# Reading an Antibody Interface on a Cupin Domain Protein

The target is a cupin domain protein from Actinomycetota.

Target sequence: MELVHLTPTADELLAAAREASSGRAARSIRSGRDARLRQTLMALTRGRGLDDHVAPGEATLQVVVGSVRLRWEEQALDLDAGDWVELPDAVHALDAETDAVVLLTVSVR

Starting antibody, heavy (H:) then light (L:) chain, each numbered sequentially as shown: VH: QVQLVESGGGVVQPGRSLRLSCAASGFNFEEAQMHWVRQAPGKGLEWVAVMFDIYNIIDYVDSVKGRFTISRDNSKNTLYLQMNRLRAEDTAVYYCARLNITYDPGDGKKAYLTFDVWGQGTTVTVSS VL: DIQMTQSPSSLSASVGDRVTITCRASQGIDYYLGWYQQKPGKAPKRLIYAADNLASGVPSRFSGSGSGTEFTLTISSVQPEDFVTYYCLQNYYRPFTFGGGTKVEIK

Structure prediction before any mutation:
Amino acid sequence: MELVHLTPTADELLAAAREASSGRAARSIRSGRDARLRQTLMALTRGRGLDDHVAPGEATLQVVVGSVRLRWEEQALDLDAGDWVELPDAVHALDAETDAVVLLTVSVR
Amino acid sequence: QVQLVESGGGVVQPGRSLRLSCAASGFNFEEAQMHWVRQAPGKGLEWVAVMFDIYNIIDYVDSVKGRFTISRDNSKNTLYLQMNRLRAEDTAVYYCARLNITYDPGDGKKAYLTFDVWGQGTTVTVSS
Amino acid sequence: DIQMTQSPSSLSASVGDRVTITCRASQGIDYYLGWYQQKPGKAPKRLIYAADNLASGVPSRFSGSGSGTEFTLTISSVQPEDFVTYYCLQNYYRPFTFGGGTKVEIK
Repeated sequence: MELVHLTPTADELLAAAREASSGRAARSIRSGRDARLRQTLMALTRGRGLDDHVAPGEATLQVVVGSVRLRWEEQALDLDAGDWVELPDAVHALDAETDAVVLLTVSVR
Repeated sequence: QVQLVESGGGVVQPGRSLRLSCAASGFNFEEAQMHWVRQAPGKGLEWVAVMFDIYNIIDYVDSVKGRFTISRDNSKNTLYLQMNRLRAEDTAVYYCARLNITYDPGDGKKAYLTFDVWGQGTTVTVSS
Repeated sequence: DIQMTQSPSSLSASVGDRVTITCRASQGIDYYLGWYQQKPGKAPKRLIYAADNLASGVPSRFSGSGSGTEFTLTISSVQPEDFVTYYCLQNYYRPFTFGGGTKVEIK
């Protein structure tokens, strides 16, 4: 088991995202074939995001840096650093309102 | 127009390596859940691997685990399958496919995942 | 891993016949079952998704039913272009698994 320092890692990812043409950079925090609980740290530059999709299992989102907007159906929720939410079991999208870093957690089947 | 085009197939000896490519166009490739599926001559379809970057999901069927590596280059909209230590039983047509949301026709709020786009396939033959 | 048992492995039919193909999952997969058609030398084509939804552009003679462990593809009146191979796929648990296929042959 290894310690991960999320704040320094988030800073590295934001720097990488600003250099990437996609405006995005991500790193696996917890993965592996036998791991059902998967965690990904993702940096998004302002104005970027994730298009409509369905999570591959039960999932949560935590904002580590900045602000994002979660949209699903006819609803939206603004989230700031320190906020945590269960992702809806429905089609949803994510918008970065500032440069942001989120921790995505999913329990895959 | 959404399109997937595989390439890189060929004839190789057992124990050798081959890298397949799948060129994607007409959709947001970086966010797409991409799969490899294969079909041995005269046999049925077998799922091989998945890559879904948003959730850092990379998984393989047991028979190829440790030998095959799925990867992607988003700047080229290209999915790859690196196949090492090839065996005769890896002989197949290899398809790339996109698993994508498709909305319920009666309820536009419900959506399901299905393989909506397939490439034409590329043939790998492993023989002495 | 989920075993998908598809039956029959082949069948013979005449144009206009009703054709039924079944898939059984070794565990419950809810509605996460798709049906795909494959013509010789071609990639699979989506017919049915989520057990019973007809994909866009697919003729209405195709239908799907079932949930849990038992699923059926029905062709209400087989046409000449339907004498090809059909596969079910579960996409509930990884690894995703296909049925063994059903070849529909002209009688």

Every structure and every binding verdict here comes from computation, not from an experiment. Residues without a prefix belong to the target.

## Mutant 1

Rate H:F52→I plus L:Y93→W as a modification to the binder's binding.

Result: Harmful, most likely; predicted binding is plainly weaker than the incumbent's, which stays. H:F52, in CDR-H2, sits against P56, and the smaller isoleucine still does. L:Y93, in CDR-L3, lies on R109, and tryptophan reaches R36 as well. Elsewhere, H:E31 loses its packing on R24, H:I57 on P56 and H:I101 on D52. The wider light-chain contact probably doesn't repay those heavy-chain losses.

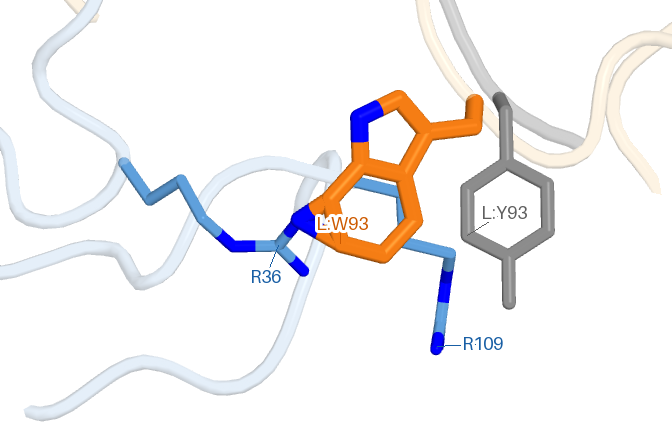
Close-up of L:Y93→W with target residues R36 and R109; the old side chain is gray, the new one orange and the target blue. These views use one predicted model apiece and draw its polar contacts as dashes; the description keeps to bonds found in a majority of the models.

## Mutant 2

Is H:K109→G plus L:Y93→W harmful or helpful to the complex with the target?

Result: Harmful, by a large predicted margin; the incumbent stays. H:K109, in CDR-H3, packs on E73, and glycine leaves that spot without a steady contact. L:W93 again covers R36 and R109. H:K65 gains a salt bridge with D34, while H:E31 no longer packs on R24. A likely reason for the drop is the loss of a positive side chain beside an acidic one, though the paired swap prevents a firm assignment.

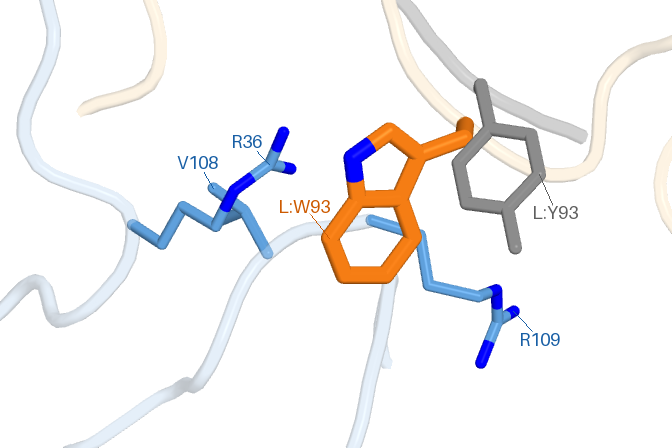
Close-up of L:Y93→W with target residues R36, V108 and R109.

## Mutant 3

Choose one label for H:I54→L, H:I57→L, H:G106→D and H:A111→V together: beneficial, detrimental, or neutral.

Result: Detrimental; the predicted loss is plain, and the incumbent stays. In CDR-H2, H:I54 packs on L50, but leucine turns up against H53 instead. H:I57 packs on P56 and V108; its leucine only grazes R38 and V108. In CDR-H3, position 106 has no steady contact before or after, while H:V111 firms up a slight touch on V91. L:Y92 also loses both its packing on R109 and its backbone hydrogen bond to that residue. Even leucine, as greasy as isoleucine, seems to fit CDR-H2 less well, perhaps because its shape differs.

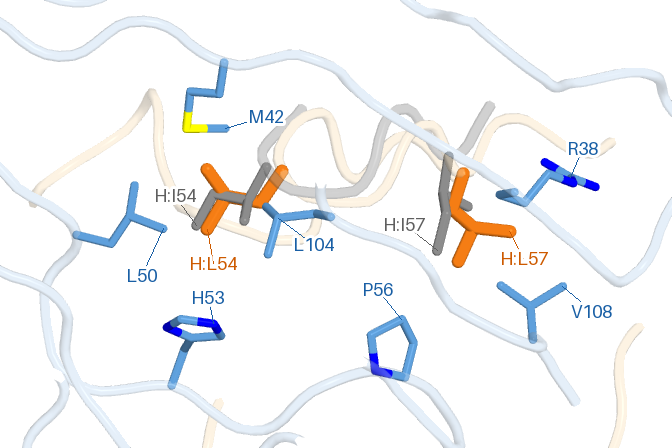
Close-up of H:I54→L and H:I57→L with target residues R38, M42, L50, H53, P56, L104 and V108.

## Mutant 4

If we make H:Y55→R and H:I58→N, do we lose affinity?

Result: Yes, affinity is predicted to fall, and by a lot; the incumbent stays. H:Y55, in CDR-H2, hydrogen-bonds to H53 and packs on H53, A55, P56 and V106. Its neighbor H:I58 makes only slight contact with R38. The model can't place this mutant reliably, so any new contacts are unreadable. Plausibly, a charged arginine is a poor replacement for an aromatic ring among A55, P56 and V106.

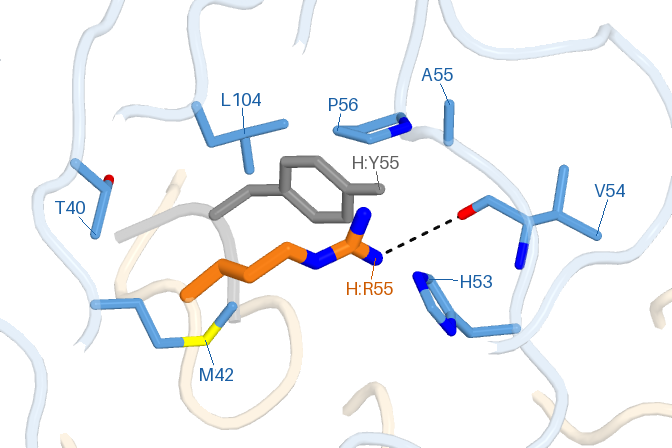
Close-up of H:Y55→R with target residues T40, M42, H53, V54, A55, P56 and L104.

## Mutant 5

Rate H:Y55→K, H:D59→F, L:Y93→Q and L:R94→Y as a modification to the binder's binding.

Result: Harmful, most likely, with a large predicted loss; the incumbent stays. Besides H:Y55's contacts around H53 and P56, the incumbent has a CDR-H2 salt bridge from H:D59 to R38 and CDR-L3 packing of L:Y93 on R109. L:R94 sits near R38, where like charges should repel. The mutant's pose is too uncertain to show what replaces any of this. Removing H:D59's negative charge probably gives up the attraction to R38, but four simultaneous swaps hide each one's share.

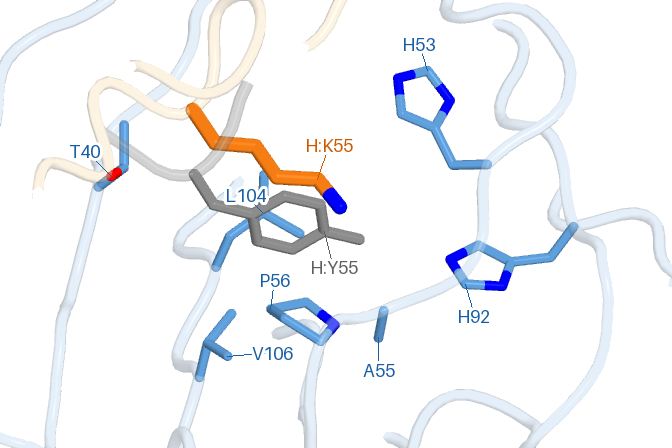
Close-up of H:Y55→K with target residues T40, H53, A55, P56, H92, L104 and V106.

## Mutant 6

Is H:Y55→L plus H:Y103→R harmful or helpful to the complex with the target?

Result: Harmful, with a large predicted loss; the incumbent stays. Leucine keeps position 55 nonpolar but can't supply tyrosine's side-chain hydrogen bond to H53. In CDR-H3, H:Y103 packs on V91, a nonpolar partner that offers nothing to arginine's charge. That mismatch may contribute, but the modelled pose is unreliable and the two swaps can't be separated.

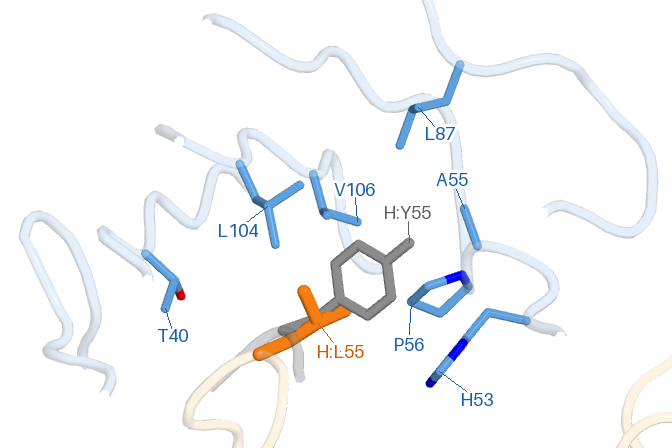
Close-up of H:Y55→L with target residues T40, H53, A55, P56, L87, L104 and V106.

## Mutant 7

Choose one label for H:N28→A, H:F52→I, L:Y32→W and L:R94→P together: beneficial, detrimental, or neutral.

Result: Detrimental, and strongly so by prediction; the incumbent stays. In CDR-H1, H:N28 hydrogen-bonds to D51, and alanine ends that. H:I52 this time loses P56. In CDR-L1, L:W32 turns a slight touch on R109 into packing, and L:P94 removes a positive charge from near R38. H:I54 also gains packing on H53. Against these gains, H:E30 and H:E31 both lose their salt bridges with R24, which is probably a serious cost.

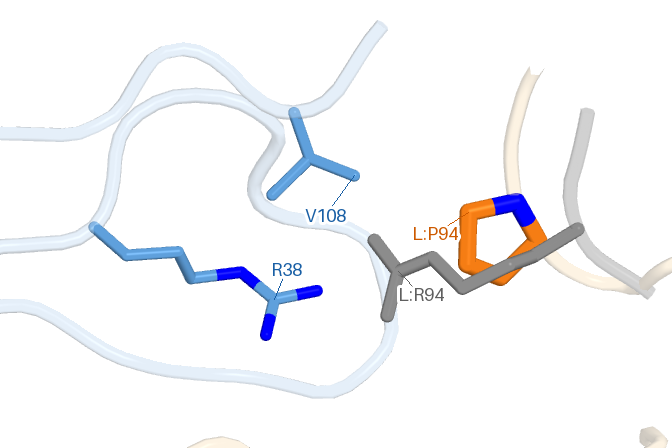
Close-up of L:R94→P with target residues R38 and V108.

## Mutant 8

If we make H:E30→R and H:I54→L, do we lose affinity?

Result: Yes, a large loss is predicted; the incumbent stays. H:E30, in CDR-H1, packs on R24 and forms a salt bridge with it. H:I54, in CDR-H2, packs on L50. No trustworthy pose emerges for the mutant. Arginine at position 30 would put positive charge where the incumbent has a negative partner for R24, so repulsion is a reasonable suspect, although the leucine swap comes with it.

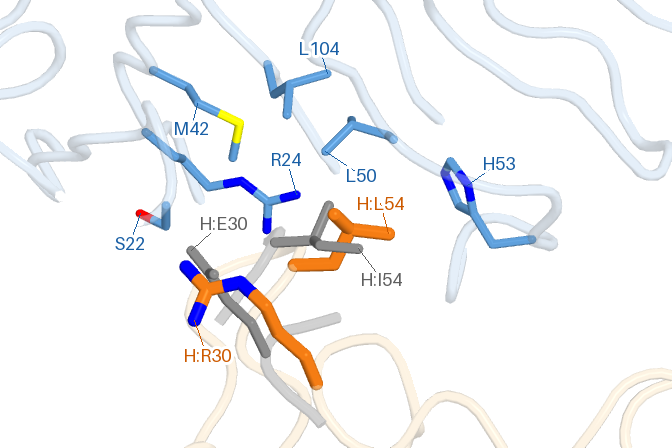
Close-up of H:I54→L and H:E30→R with target residues S22, R24, M42, L50, H53 and L104.

## Mutant 9

Rate H:I57→Y plus L:Y92→L as a modification to the binder's binding.

Result: Beneficial, most likely; predicted binding is plainly better, and this mutant becomes the new incumbent. H:Y57, in CDR-H2, packs on P56 and V108 just as isoleucine did. L:L92, in CDR-L3, keeps its packing on R109 but loses the backbone hydrogen bond there. Nearby, H:F52 adds packing on H53, H:Y55 a hydrogen bond to H92, and H:I58 a backbone hydrogen bond to R38. The larger aromatic at 57 may help settle CDR-H2, but the pair is untested as singles.

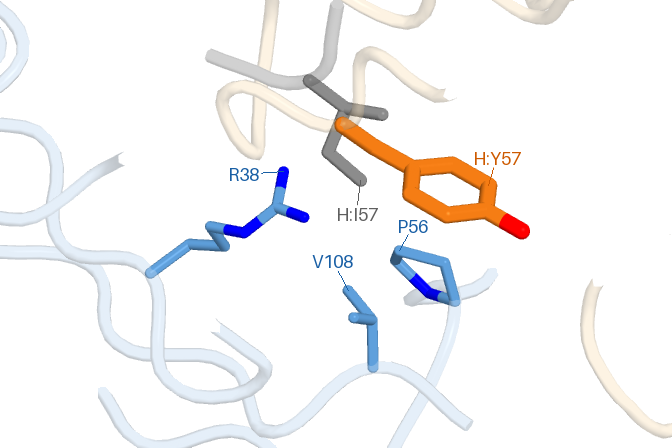
Close-up of H:I57→Y with target residues R38, P56 and V108.

## Mutant 10

Is the set H:F52→H, H:Y55→N, H:Y57→R and H:I101→L harmful or helpful to the complex with the target?

Result: Harmful, with a large predicted loss; the incumbent stays. Three swaps fall in CDR-H2, where H:F52 packs on H53 and P56, H:Y55 bonds to H53 and H92 and packs around them, and H:Y57 covers P56 and V108. The fourth is in CDR-H3, where H:I101 packs on D52, H53, V54 and V91. The mutant has no dependable pose. Replacing three aromatics with more polar side chains probably weakens a largely nonpolar contact.

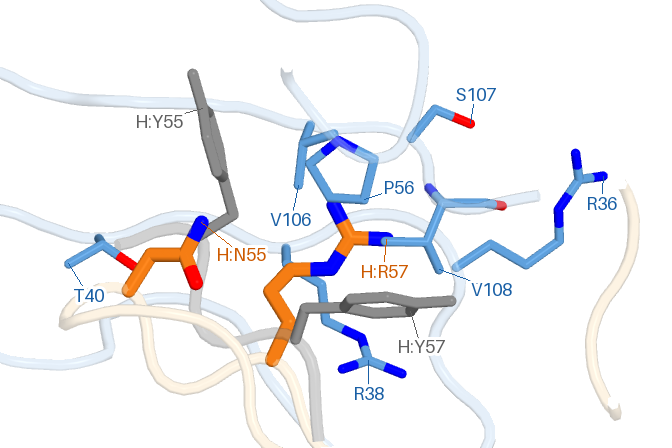
Close-up of H:Y55→N and H:Y57→R, laid onto the earlier design's pose, with target residues R36, R38, T40, P56, V106, S107 and V108.

## Mutant 11

Choose one label for H:T114→S plus L:D52→S: beneficial, detrimental, or neutral.

Result: Neutral, by prediction; the incumbent stays. H:T114 is in CDR-H3 and L:D52 in CDR-L2, and neither position has a steady target contact before or after. H:I101 does lose packing on D52 and H53, yet the verdict hardly moves. Small swaps away from the target probably have little to disturb.

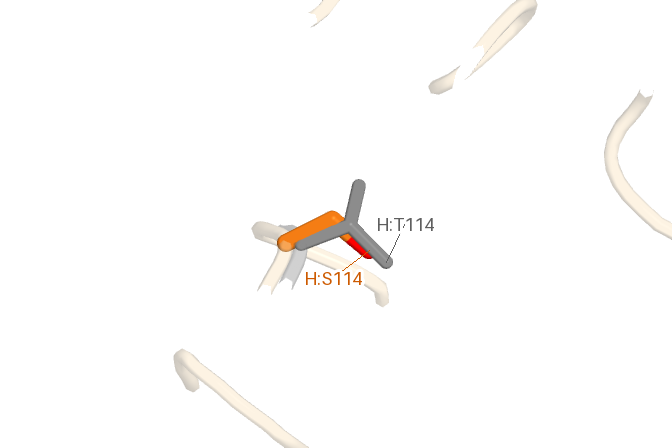
Close-up of H:T114→S, with no target residue close enough to be drawn.

## Mutant 12

If we make H:Y57→F, H:I101→V, L:L92→K and L:R94→T, do we lose affinity?

Result: Yes, predicted affinity falls plainly; the incumbent stays. H:F57 keeps P56 and V108, and H:V101 keeps H53 and V91 while losing D52 and V54. In CDR-L3, L:K92 loses R109, and L:T94 loses packing on V108 and R109 as well as a backbone-to-backbone hydrogen bond with R109. H:N28's bond to D51 and H:K65's salt bridge with D34 also go. New contacts appear from H:F68 to R33, H:Y103 to D52 and H:K109 to E74. Lysine facing R109 sets like charges together, a probable part of the cost.

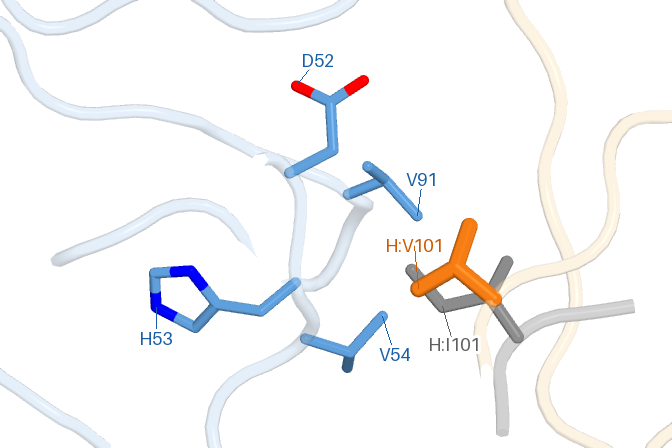
Close-up of H:I101→V with target residues D52, H53, V54 and V91.

## Mutant 13

Rate H:D59→N plus L:R94→Y as a modification to the binder's binding.

Result: Harmful, most likely, to a plain degree; the incumbent stays. In this incumbent H:D59 only grazes R33 and R38, and asparagine has no steady contact. L:Y94 relieves the crowding of positive charge near R36 and R38, but leaves only a slight touch on R109. L:L92 loses R109 too, and H:K65 loses its salt bridge with D34. H:E30 packing on R24, and new hydrogen bonds from H:N56 to R30's backbone and from H:Y103 to D52, don't offset this in the prediction. Losing negative charge near two arginines may matter.

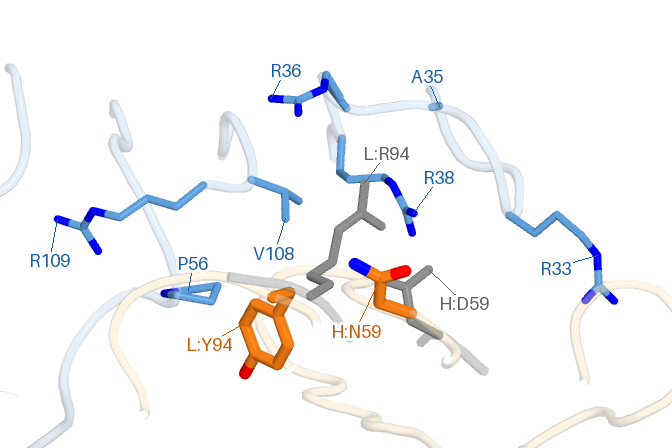
Close-up of L:R94→Y and H:D59→N with target residues R33, A35, R36, R38, P56, V108 and R109.

## Mutant 14

Is the set H:E31→W, H:F52→W, H:D59→W and H:I101→M harmful or helpful to the complex with the target?

Result: Harmful, with a large predicted loss; the incumbent stays. H:W59 gains broad packing on R33, D34, A35, R38 and V108. H:W52 holds H53 and P56, and H:M101 loses only V54. H:E31, in CDR-H1, is different: its salt bridge with R24 and hydrogen bond to D51's backbone vanish, leaving tryptophan packed on L50, D51 and H53. H:N28 and H:Y55 also lose hydrogen bonds, to D51 and H92. More surface contact seemingly can't replace the lost charge pairing.

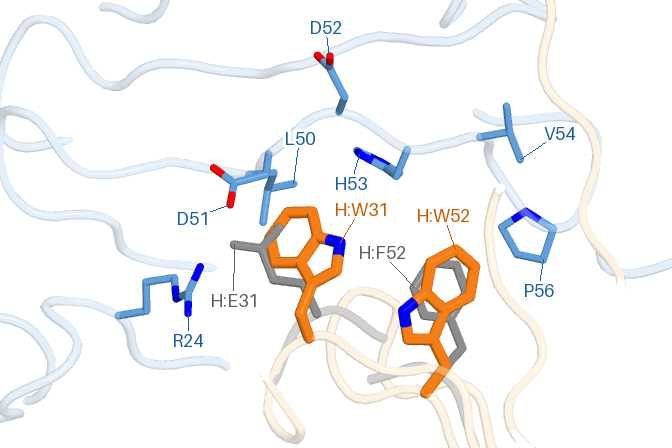
Close-up of H:E31→W and H:F52→W with target residues R24, L50, D51, D52, H53, V54 and P56.

## Mutant 15

Choose one label for H:I54→L, H:Y55→F, H:D59→W and H:I101→T together: beneficial, detrimental, or neutral.

Result: Detrimental, and by a large predicted margin; the incumbent stays. H:F55 retains all the packing of tyrosine but neither hydrogen bond, to H53 or H92. H:L54 keeps L50 and drops H53, H:W59 packs on D34 and R38, and H:T101 merely brushes H53, V54 and V91. H:Y103 gains a hydrogen bond to D52, among other small gains. The missing hydroxyl at 55 is a likely contributor, not a proven cause.

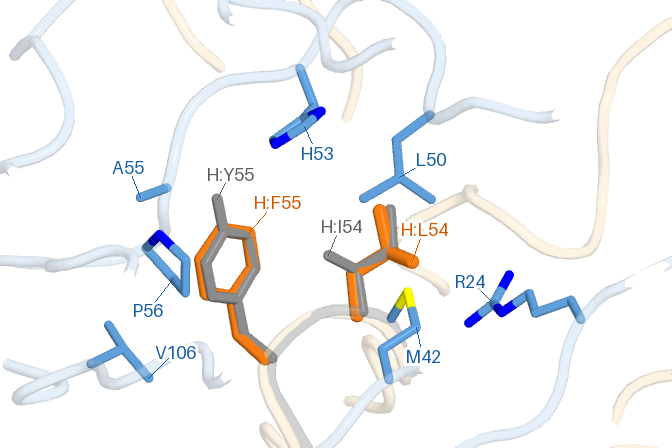
Close-up of H:Y55→F and H:I54→L with target residues R24, M42, L50, H53, A55, P56 and V106.

## Mutant 16

If we make H:Y55→L and H:Y103→E, do we lose affinity?

Result: Yes, predicted affinity falls plainly; the incumbent stays. H:L55 packs only on H53, losing A55, P56, V106 and both hydrogen bonds. H:E103 gives up a slight touch on D52 and V91. H:K110 gains a salt bridge with E73, and H:A111 packs on V54, but H:N28 loses D51, H:E31 its packing on R24, and H:F52 its packing on P56. The smaller, nonaromatic side chain at 55 probably leaves too much uncovered.

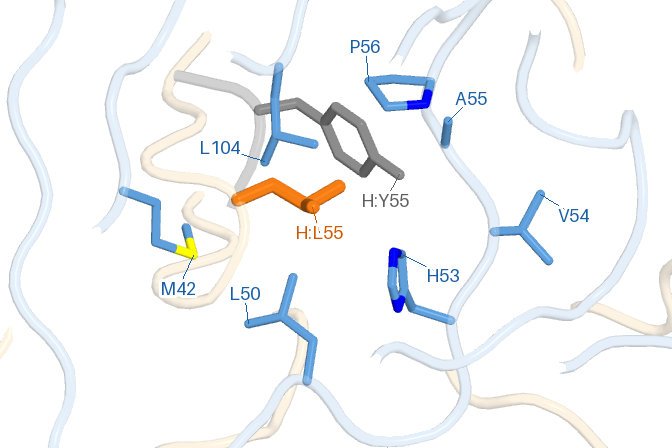
Close-up of H:Y55→L with target residues M42, L50, H53, V54, A55, P56 and L104.

## Mutant 17

Rate H:E31→D, H:I101→V, H:A111→G and H:L113→T as a modification to the binder's binding.

Result: Beneficial, most likely; predicted binding is plainly better, and this mutant replaces the incumbent. H:D31 gives up packing on R24 and L50 but keeps the salt bridge with R24 and the hydrogen bond to D51's backbone. In CDR-H3, H:V101 retains H53 and V91, H:G111 still grazes V91, and H:T113 newly packs on V54. H:E30 packs on R24, H:Y103 bonds to D52, and H:K109 reaches E74. Keeping the acid at 31 probably preserves what matters there; the credit for the gain remains shared.

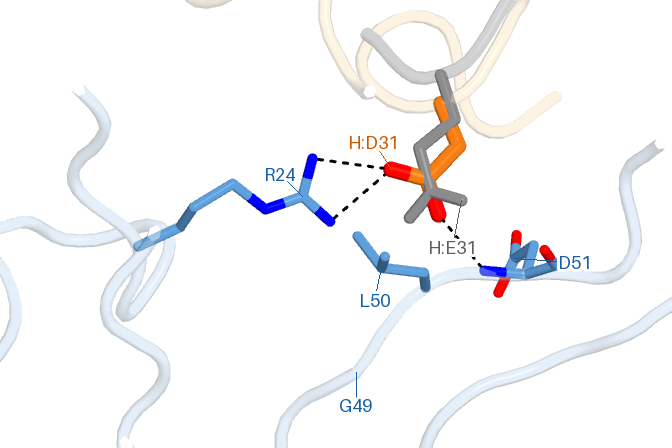
Close-up of H:E31→D with target residues R24, G49, L50 and D51.

## Which design ends up best?

Mutant 17 is the overall best, predicted to bind far better than the starting antibody. It carries H:E31→D, H:I57→Y, H:I101→V, H:A111→G, H:L113→T and L:Y92→L.

Final design, heavy then light chain: VH: QVQLVESGGGVVQPGRSLRLSCAASGFNFEDAQMHWVRQAPGKGLEWVAVMFDIYNYIDYVDSVKGRFTISRDNSKNTLYLQMNRLRAEDTAVYYCARLNVTYDPGDGKKGYTTFDVWGQGTTVTVSS VL: DIQMTQSPSSLSASVGDRVTITCRASQGIDYYLGWYQQKPGKAPKRLIYAADNLASGVPSRFSGSGSGTEFTLTISSVQPEDFVTYYCLQNLYRPFTFGGGTKVEIK

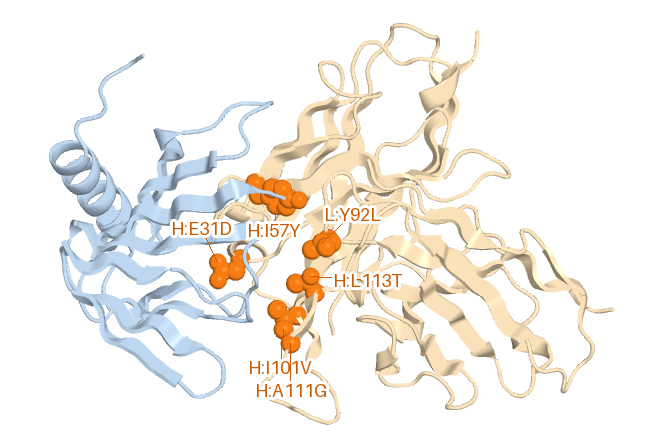
The whole final complex, with the target pale blue, the binder pale orange, and the side chains that differ from the start shown as orange spheres.

## What does this target want from a binder?

The predictions favor an aromatic CDR-H2 and an acidic CDR-H1. H:Y55 is the clearest case: arginine, lysine, leucine, asparagine and phenylalanine all appear in losing mutants, so both the ring and its hydroxyl seem useful beside H53, A55, P56 and V106. None of those swaps was tried alone. Position 57 favors tyrosine over P56 and V108, while phenylalanine at 52 and isoleucine at 54 outlast every substitute tried, always in combinations.

At H:30 and H:31, keep negative charge for R24. Aspartate works at 31, whereas tryptophan there and arginine at 30 accompany large predicted losses. H:N28 is worth keeping for D51, and H:K109 for the acidic E73 and E74. H:D59 is best left acidic near R38, even though its contact varies.

In CDR-H3, position 101 wants a modest nonpolar side chain against H53 and V91. Valine appears in both a losing and a winning set, so it is tolerated rather than proven better. H:Y103 should stay tyrosine.

On the light chain, position 92 accepts leucine against R109 but probably not lysine. L:Y93 is safest unchanged, since tryptophan adds contact without a predicted gain. L:R94 is a puzzle: it sits near like-charged R38, yet tyrosine, proline and threonine all appear in losing sets. Avoid adding positive charge near the target's arginines, trading charge pairs for bulk, or expecting much from positions that don't touch the target.